# A nanobody against alpha-amylase

The starting design is a nanobody that lies across a largely hydrophobic set of strands in a domain of vertebrate alpha-amylase.

Target sequence: MVSLFQTGDNGSNQVAFGRGNRGFIIINNDDWALSSTLQTGLPAGTYCDVISGDKVNGNCTGLKVNVGSDGKAHFCISNSAEDPFIAIHADSKL

Starting nanobody: DVQLQASGGGSVQAGGSLRLSCVASQNIGGFLAEGWYRQVPGSQRERVALIMDDVILYAGSVEGRFTISRDNAKNSIYLQMNNLKPEDSAVYYCRAVRSSNYWGQGTQVTVSS

Modelled complex:
Amino acid sequence: MVSLFQTGDNGSNQVAFGRGNRGFIIINNDDWALSSTLQTGLPAGTYCDVISGDKVNGNCTGLKVNVGSDGKAHFCISNSAEDPFIAIHADSKL
Amino acid sequence: DVQLQASGGGSVQAGGSLRLSCVASQNIGGFLAEGWYRQVPGSQRERVALIMDDVILYAGSVEGRFTISRDNAKNSIYLQMNNLKPEDSAVYYCRAVRSSNYWGQGTQVTVSS
Repeated sequence: MVSLFQTGDNGSNQVAFGRGNRGFIIINNDDWALSSTLQTGLPAGTYCDVISGDKVNGNCTGLKVNVGSDGKAHFCISNSAEDPFIAIHADSKL
Repeated sequence: DVQLQASGGGSVQAGGSLRLSCVASQNIGGFLAEGWYRQVPGSQRERVALIMDDVILYAGSVEGRFTISRDNAKNSIYLQMNNLKPEDSAVYYCRAVRSSNYWGQGTQVTVSS
């Protein structure tokens, strides 16, 4: 599953990529904030964002991402973030 | 755990070329992203090039001059840098993302005018 967003006048974009039921990554490469609900292709559950932190002792040290029973999750990524990614992986699920 | 080893840096005159290599200790199949970043002392690391499956993103300042590629059979990620400018001088770091972030140790690129 691959989902791509392209918006803006200068070629900037908000881009996402899925690897079946193993992982999902999204980047805000645009000059406005990303706020979208996207199909991740992952099983329902809570995942640790591997960009902002790690899964440690059953907890996330960074952001959490909730994937619903429909496989969708909501993503917010500021355009001013130093590292404007969120990435989740099957091995970072709580 | 995945270890990344970056190489290929060096000194070159403006207009010259260098090719950076990054070798992973494990198969890079199934990574969510691979890329190159650079950092000048006193500044934060900036993204230079990123591969997300079949999508490649470049920083505007390097587009048309730099080419990122990968060779899954060799567990390697490359950055071909052409028409180098003094402002490209930095330590270049490779990055790979899977269940964690993995970073190389860096390789220095110095471009003299």

Residues are numbered sequentially along each chain, not by an antibody scheme. All structures here are computed, and the effect of each sequence change is inferred from prediction rather than measured.

In CDR1, binder L32 rests on target R19, G23 and I25. In CDR2, M52 spans target V15, A16, F17, I25 and I27, while L50 meets target F85 and D53 forms a salt bridge with target R19. CDR3 lies against target I51 and H89, with polar links to D54 and D83.

## The polar rim

Carrying G30->E/D53->P, the complex is predicted to be about as stable as the starting one. Binder E30, like the glycine, only grazes target R19. P53 keeps the contact with target F17 but gives up the salt bridge to R19, which gains a hydrogen bond from the backbone of binder G29. The salt bridge seems dispensable in this setting. Neither substitution is kept.

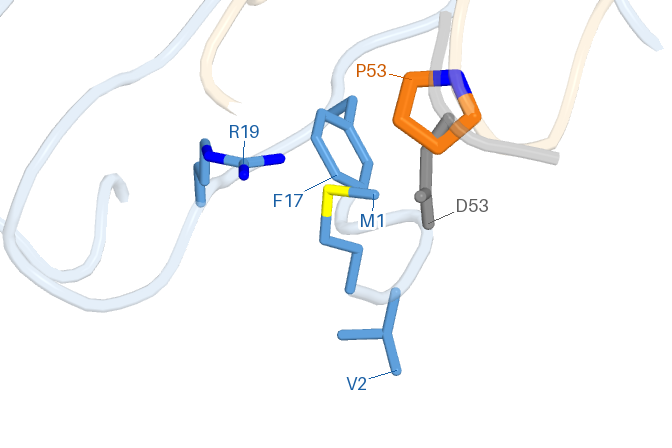
D53->P near target F17 and R19, with the old side chain gray, the new one orange and target residues blue. The close-ups each come from a single predicted structure, whose polar contacts are dashed; some don't hold up in repeat predictions, and the text doesn't count them.

G30->S/L57->I is likely neutral for binding. Binder S30 makes no lasting contact, while I57 holds the leucine's contact with target I27 and adds N29. Binder G29 again bonds to target R19, and S99 reaches target D91. These additions bring no net gain, so the starting design stays.

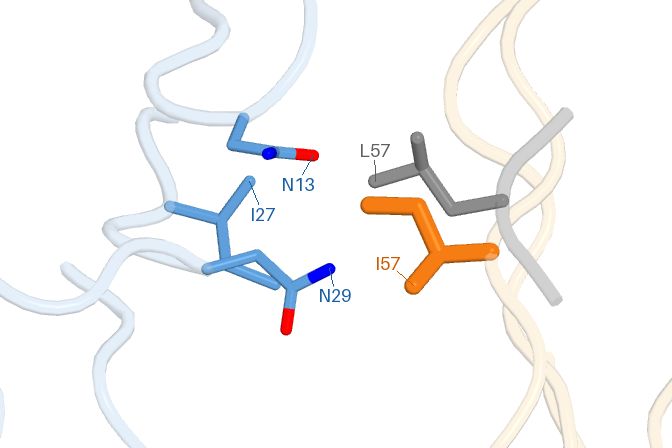
L57->I beside target I27 and N29.

For R95->I/N101->S, the prediction is no real difference. Binder I95 loses the salt bridge to target D83, which binder Y37 now touches. S101 hydrogen-bonds to the backbone of target V50, a residue the asparagine only brushed. The gains may offset the loss, or all may matter little. The pair is set aside.

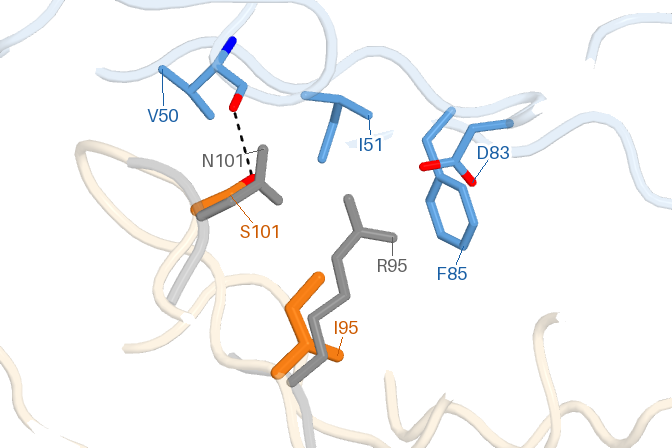
R95->I and N101->S with target V50, I51, D83 and F85.

The predicted outcome of V55->Y/S100->R is improved engagement of the target. Binder V55 scarcely reached target V15, whereas the tyrosine covers V15 and F17 and hydrogen-bonds to N13. R100 turns a hydrogen bond with target D54 into a salt bridge, and binder L57 shifts from target I27 to N29. An aromatic ring with a polar tip suits the edge of a hydrophobic patch, and a cation suits an aspartate, so either substitution could be responsible. This becomes the best design so far.

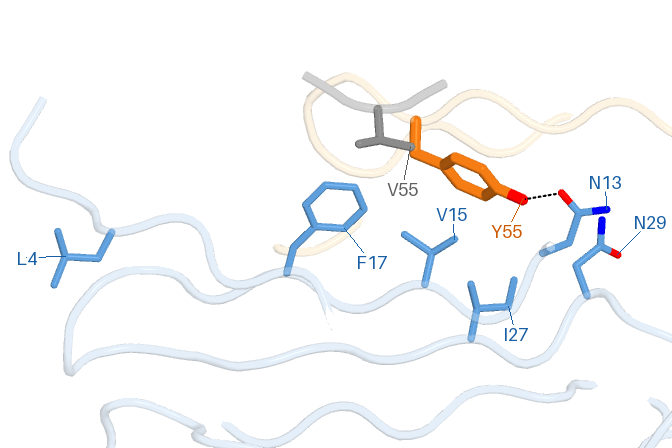
V55->Y among target N13, V15 and F17.

## The strands from target F17 to I27 and their borders

I'd expect L32->I/D53->G to bind far more weakly than the best design so far. Binder I32 keeps target I25 but leaves R19 and G23 for A87 and H89. G53 loses the salt bridge to R19 and most of its contact with F17. Farther away, binder S99 loses its backbone hydrogen bond to target S92, and R100 its salt bridge. Despite some new contacts, the changes suggest a less favorable seating, and both substitutions are dropped.

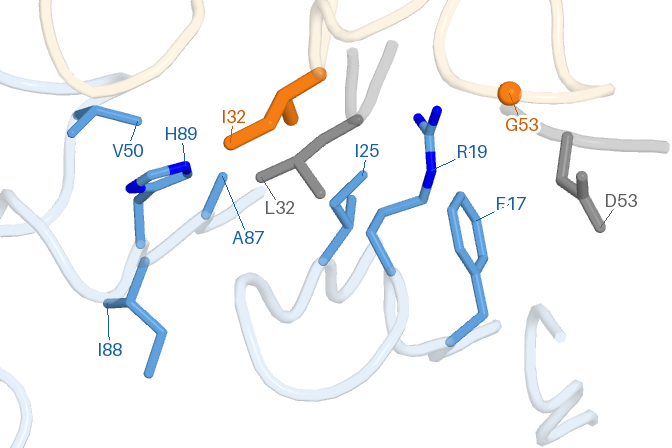
L32->I and D53->G with target F17, R19, I25, A87 and H89.

With L32->F/N101->I, the modelled complex appears far less stable, and the pair is discarded. Binder F32 retains the leucine's partners and adds target H89, while I101 settles against target V50 and I51. However, binder D53 leaves target F17 and S99 loses its bond to target S92. The added hydrophobic bulk may displace neighboring residues, although the contacts hardly explain so large a decline.

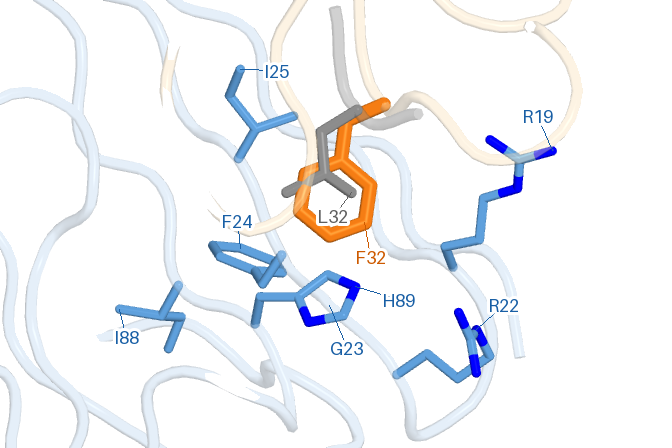
L32->F among target R19, G23, I25 and H89.

D53->F is likely to leave binding about where it is. The ring lies against target M1, F17 and R19, replacing the salt bridge with packing. This lone substitution shows that the model does not require a negative charge at binder position 53. With no advantage to the ring, aspartate stays.

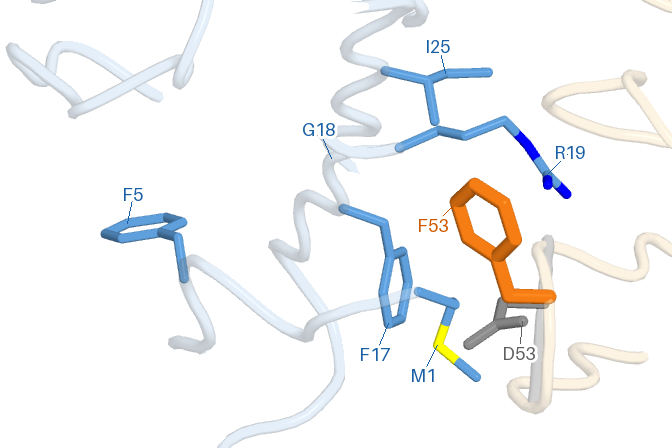
D53->F beside target M1, F17 and R19.

For M52->S/L57->Q, the call is weaker predicted binding. Binder M52 covered target F17, I25 and I27, but the small, polar serine abandons them and hydrogen-bonds to R19. Q57 touches target N29 much as leucine did. The contact of binder D53 with target F17 and the R100 salt bridge also disappear. Uncovering the hydrophobic patch is a plausible cause, though it is not isolated here. Neither change is retained.

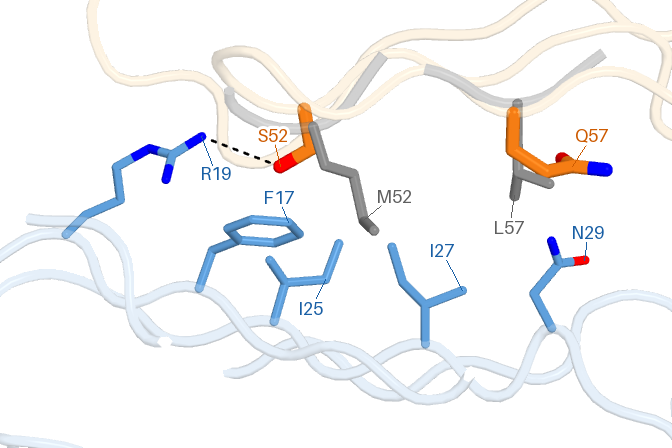
M52->S and L57->Q with target F17, R19, I25, I27 and N29.

The computed result of L32->M/Y55->M is a loss of engagement. Binder M32 keeps target G23 and I25 but trades R19 for F24 and H89. M55 still covers target V15 and F17, yet lacks the hydroxyl that bonded to N13. Binder S99 again loses its bond to target S92. Hydrophobic character alone seems insufficient at one or both positions, so leucine and tyrosine remain.

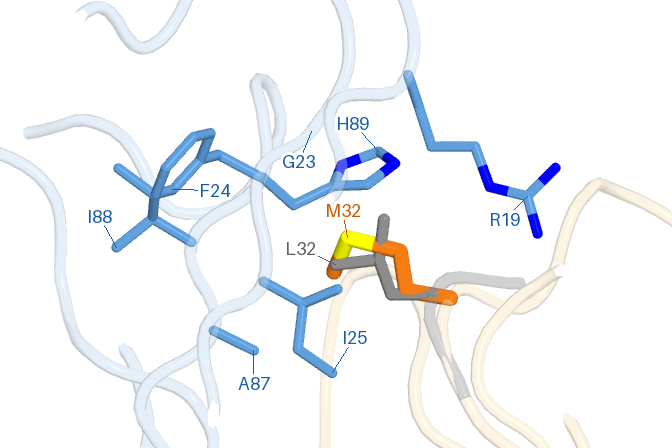
L32->M among target R19, G23, F24, I25 and H89.

## Around target I25, F85 and H89

I'd expect L57->F/S99->R to weaken binding greatly. Binder F57 adds target I27 and F85 to its contact with N29. R99 forms a salt bridge with target D91, but leaves H89 and S92 and approaches the like charge of R22. Binder R100 loses its salt bridge, and L32 slips from target G23 toward H89. Repulsion and the two larger side chains may together unsettle the fit. The pair is not carried forward.

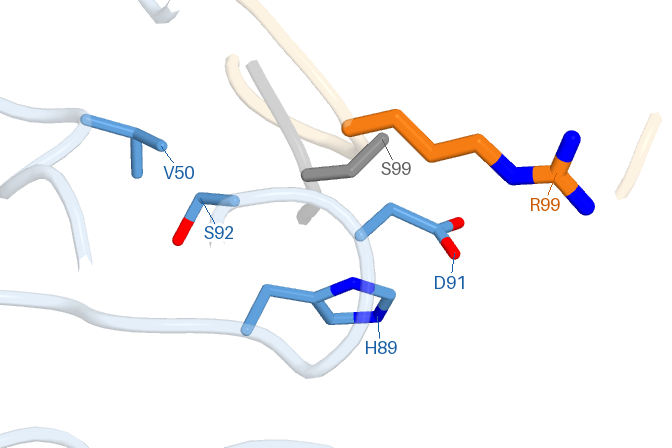
S99->R near target H89, D91 and S92.

Carrying A33->I/R95->G, the predicted complex is far less stable, and the design is dropped. Binder I33 presses against target I25, which alanine only skimmed. G95 loses the salt bridge to target D83, and binder S99 exchanges its bond to target S92 for contact with D91. R95->I removed the same salt bridge in a neutral design, so crowding at position 33 or the flexibility of glycine at 95 seems a likelier cause.

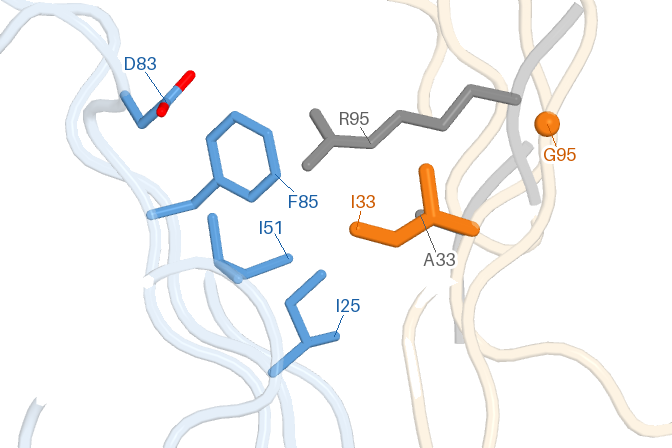
A33->I and R95->G with target I25 and D83.

M52->I/S99->P is likely detrimental to binding. The branched binder I52 keeps target I25 and gains F85, but loses F17 and I27. P99 touches target V50, H89 and D91 without the hydrogen bond to S92. Binder L32 also leaves target G23 and I25, and V97 leaves target I51. Methionine's reach may be hard to replace, or proline may distort CDR3. Both substitutions are set aside.

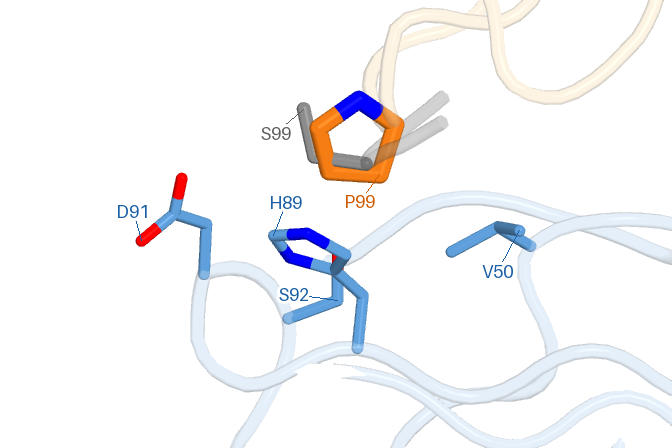
S99->P with target V50, H89, D91 and S92.

For L32->R/Y55->F, the prediction is much worse binding, and neither is kept. The model cannot place this nanobody reliably, so its contacts are unknown. In the earlier arrangement, binder R32 would bring a positive charge next to target R19 and the nonpolar I25, while F55 could not hydrogen-bond to target N13. The charge looks the more disruptive change, but that is an inference.

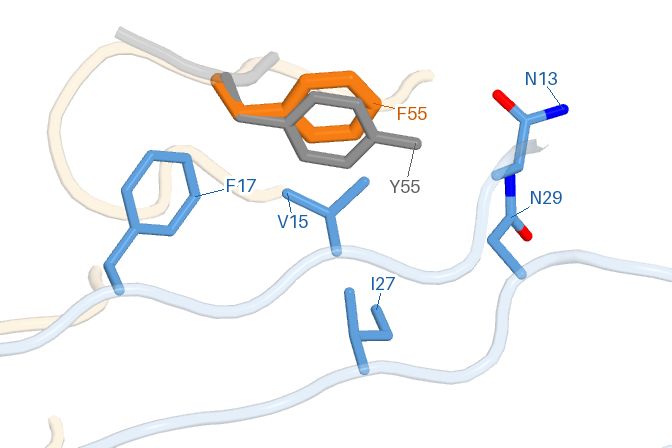
Y55->F laid onto the earlier design's pose, near target N13, V15 and F17.

## The CDR3 contacts and the CDR1 backbone

The predicted outcome of R98->Y is an improvement, making this the best design so far. Both side chains lie against target H89, but tyrosine offers the histidine an uncharged aromatic face, which may pack more favorably. The backbone of binder G30 also gains a hydrogen bond to target R19. The benefit belongs to this single substitution, though it could come from local packing or from better seating of CDR1.

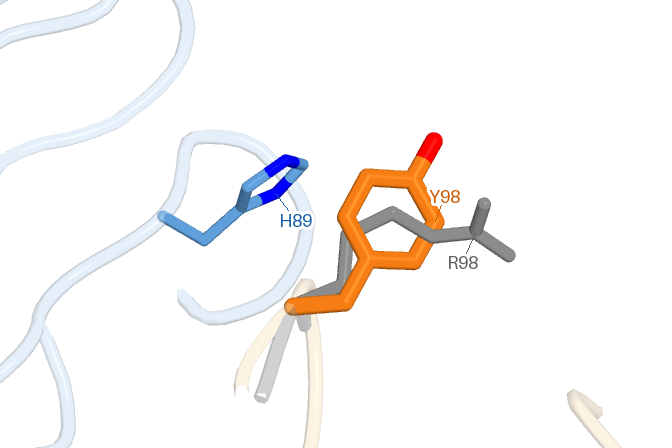
R98->Y against target H89.

I'd call S99->A neutral for predicted binding. Alanine stays against target H89, while the backbone hydrogen bond to S92 is lost, as is the one from binder G30 to target R19. Neither bond appears essential, so losing the S92 bond is unlikely by itself to explain the earlier declines. Serine is retained.

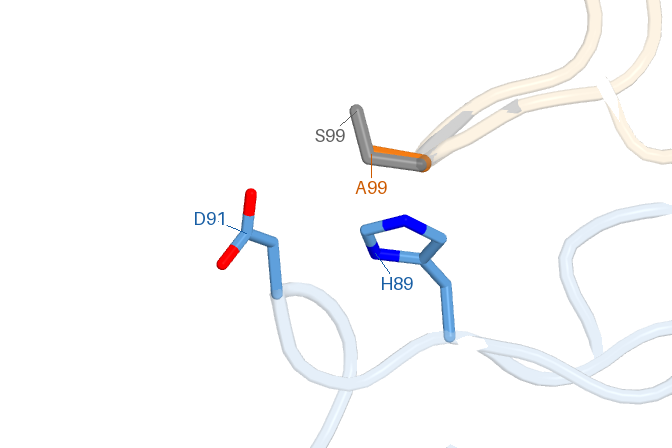
S99->A near target H89 and D91.

With L32->K/Y98->P, the complex is predicted to be far less stable. No dependable binding arrangement emerges, so any explanation is tentative. Binder K32 would put a cation where leucine meets target R19, G23 and I25. P98 would remove the aromatic ring from target H89 and constrain the CDR3 backbone. Either could be costly, and both are discarded.

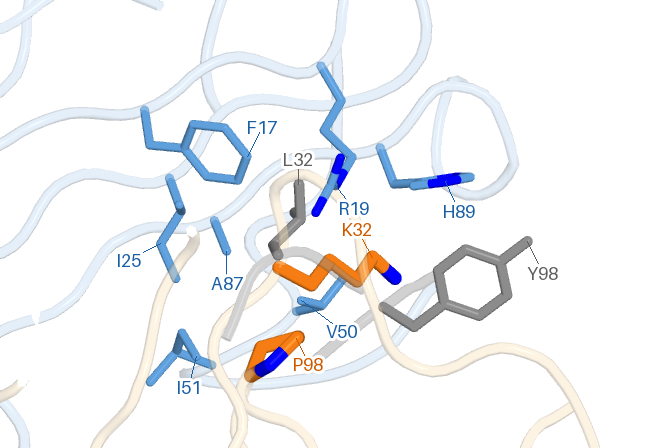
L32->K and Y98->P laid onto the earlier design's pose, with target R19, I25 and H89.

G29->S/V97->I is likely beneficial for binding, and both substitutions are kept. Binder S29 preserves the glycine's backbone hydrogen bond to target R19. I97, one carbon larger than valine, holds target I25 and I51 and also reaches F85. Binder R47 leaves F85 and hydrogen-bonds to target N29. Fuller hydrophobic packing is an appealing explanation, although serine could also contribute by steadying CDR1.

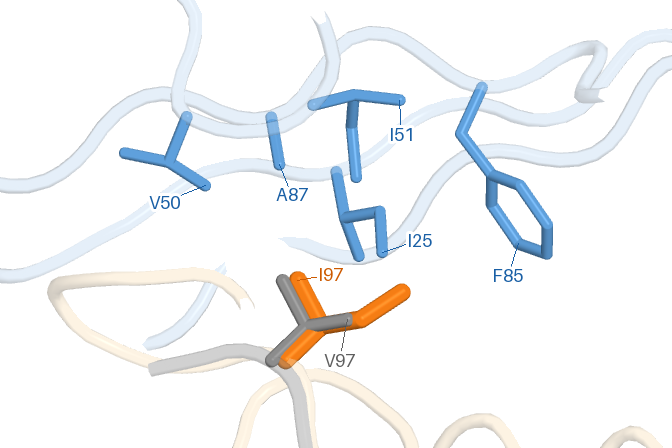
V97->I among target I25, I51 and F85.

## What the target favors

The best design overall carries G29->S/V55->Y/V97->I/R98->Y/S100->R. It is predicted to bind far better than the starting nanobody, with a confidently modelled interface.

Final nanobody: DVQLQASGGGSVQAGGSLRLSCVASQNISGFLAEGWYRQVPGSQRERVALIMDDYILYAGSVEGRFTISRDNAKNSIYLQMNNLKPEDSAVYYCRAIYSRNYWGQGTQVTVSS

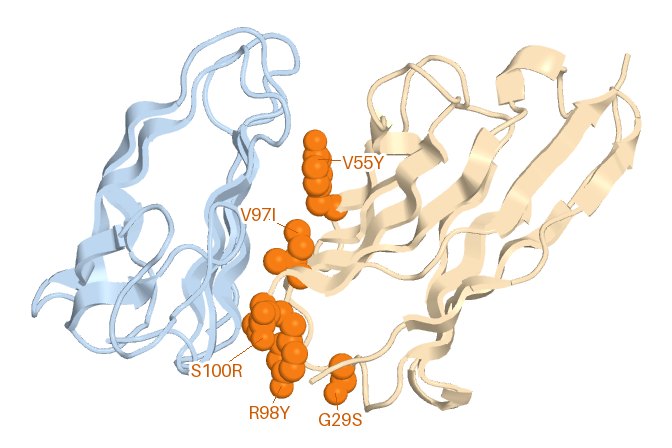
The whole final complex, with the target pale blue, the binder pale orange and side chains that differ from the start as orange spheres.

The predictions favor well-fitted hydrophobic side chains over the target's strands: binder L32 on G23 and I25, M52 across V15 to F17 and I25 and I27, L50 on F85, and I97 against I25, I51 and F85. Every design that replaces L32 or M52 fares worse, although each also carries a second substitution.

At the edges, the predictions favor tyrosine at binder 98 against target H89, the one gain traced to a single substitution. Tyrosine at 55, reaching target V15 and N13, and arginine at 100, opposite target D54, are supported as a pair. The backbone of binder residues 29 to 31 holds target R19. Binder position 53 tolerates an uncharged ring, and position 99 accepts either serine or alanine.

The predictions argue against a positive charge at binder 32 and a small polar residue at 52. They also counsel caution with glycine at 53 or 95, proline at 98 or 99, arginine at 99, and bulkier hydrophobic groups at 32, 33, 57 or 101, all seen only in paired substitutions. On this surface, a new contact appears most useful when it leaves the central packing in place.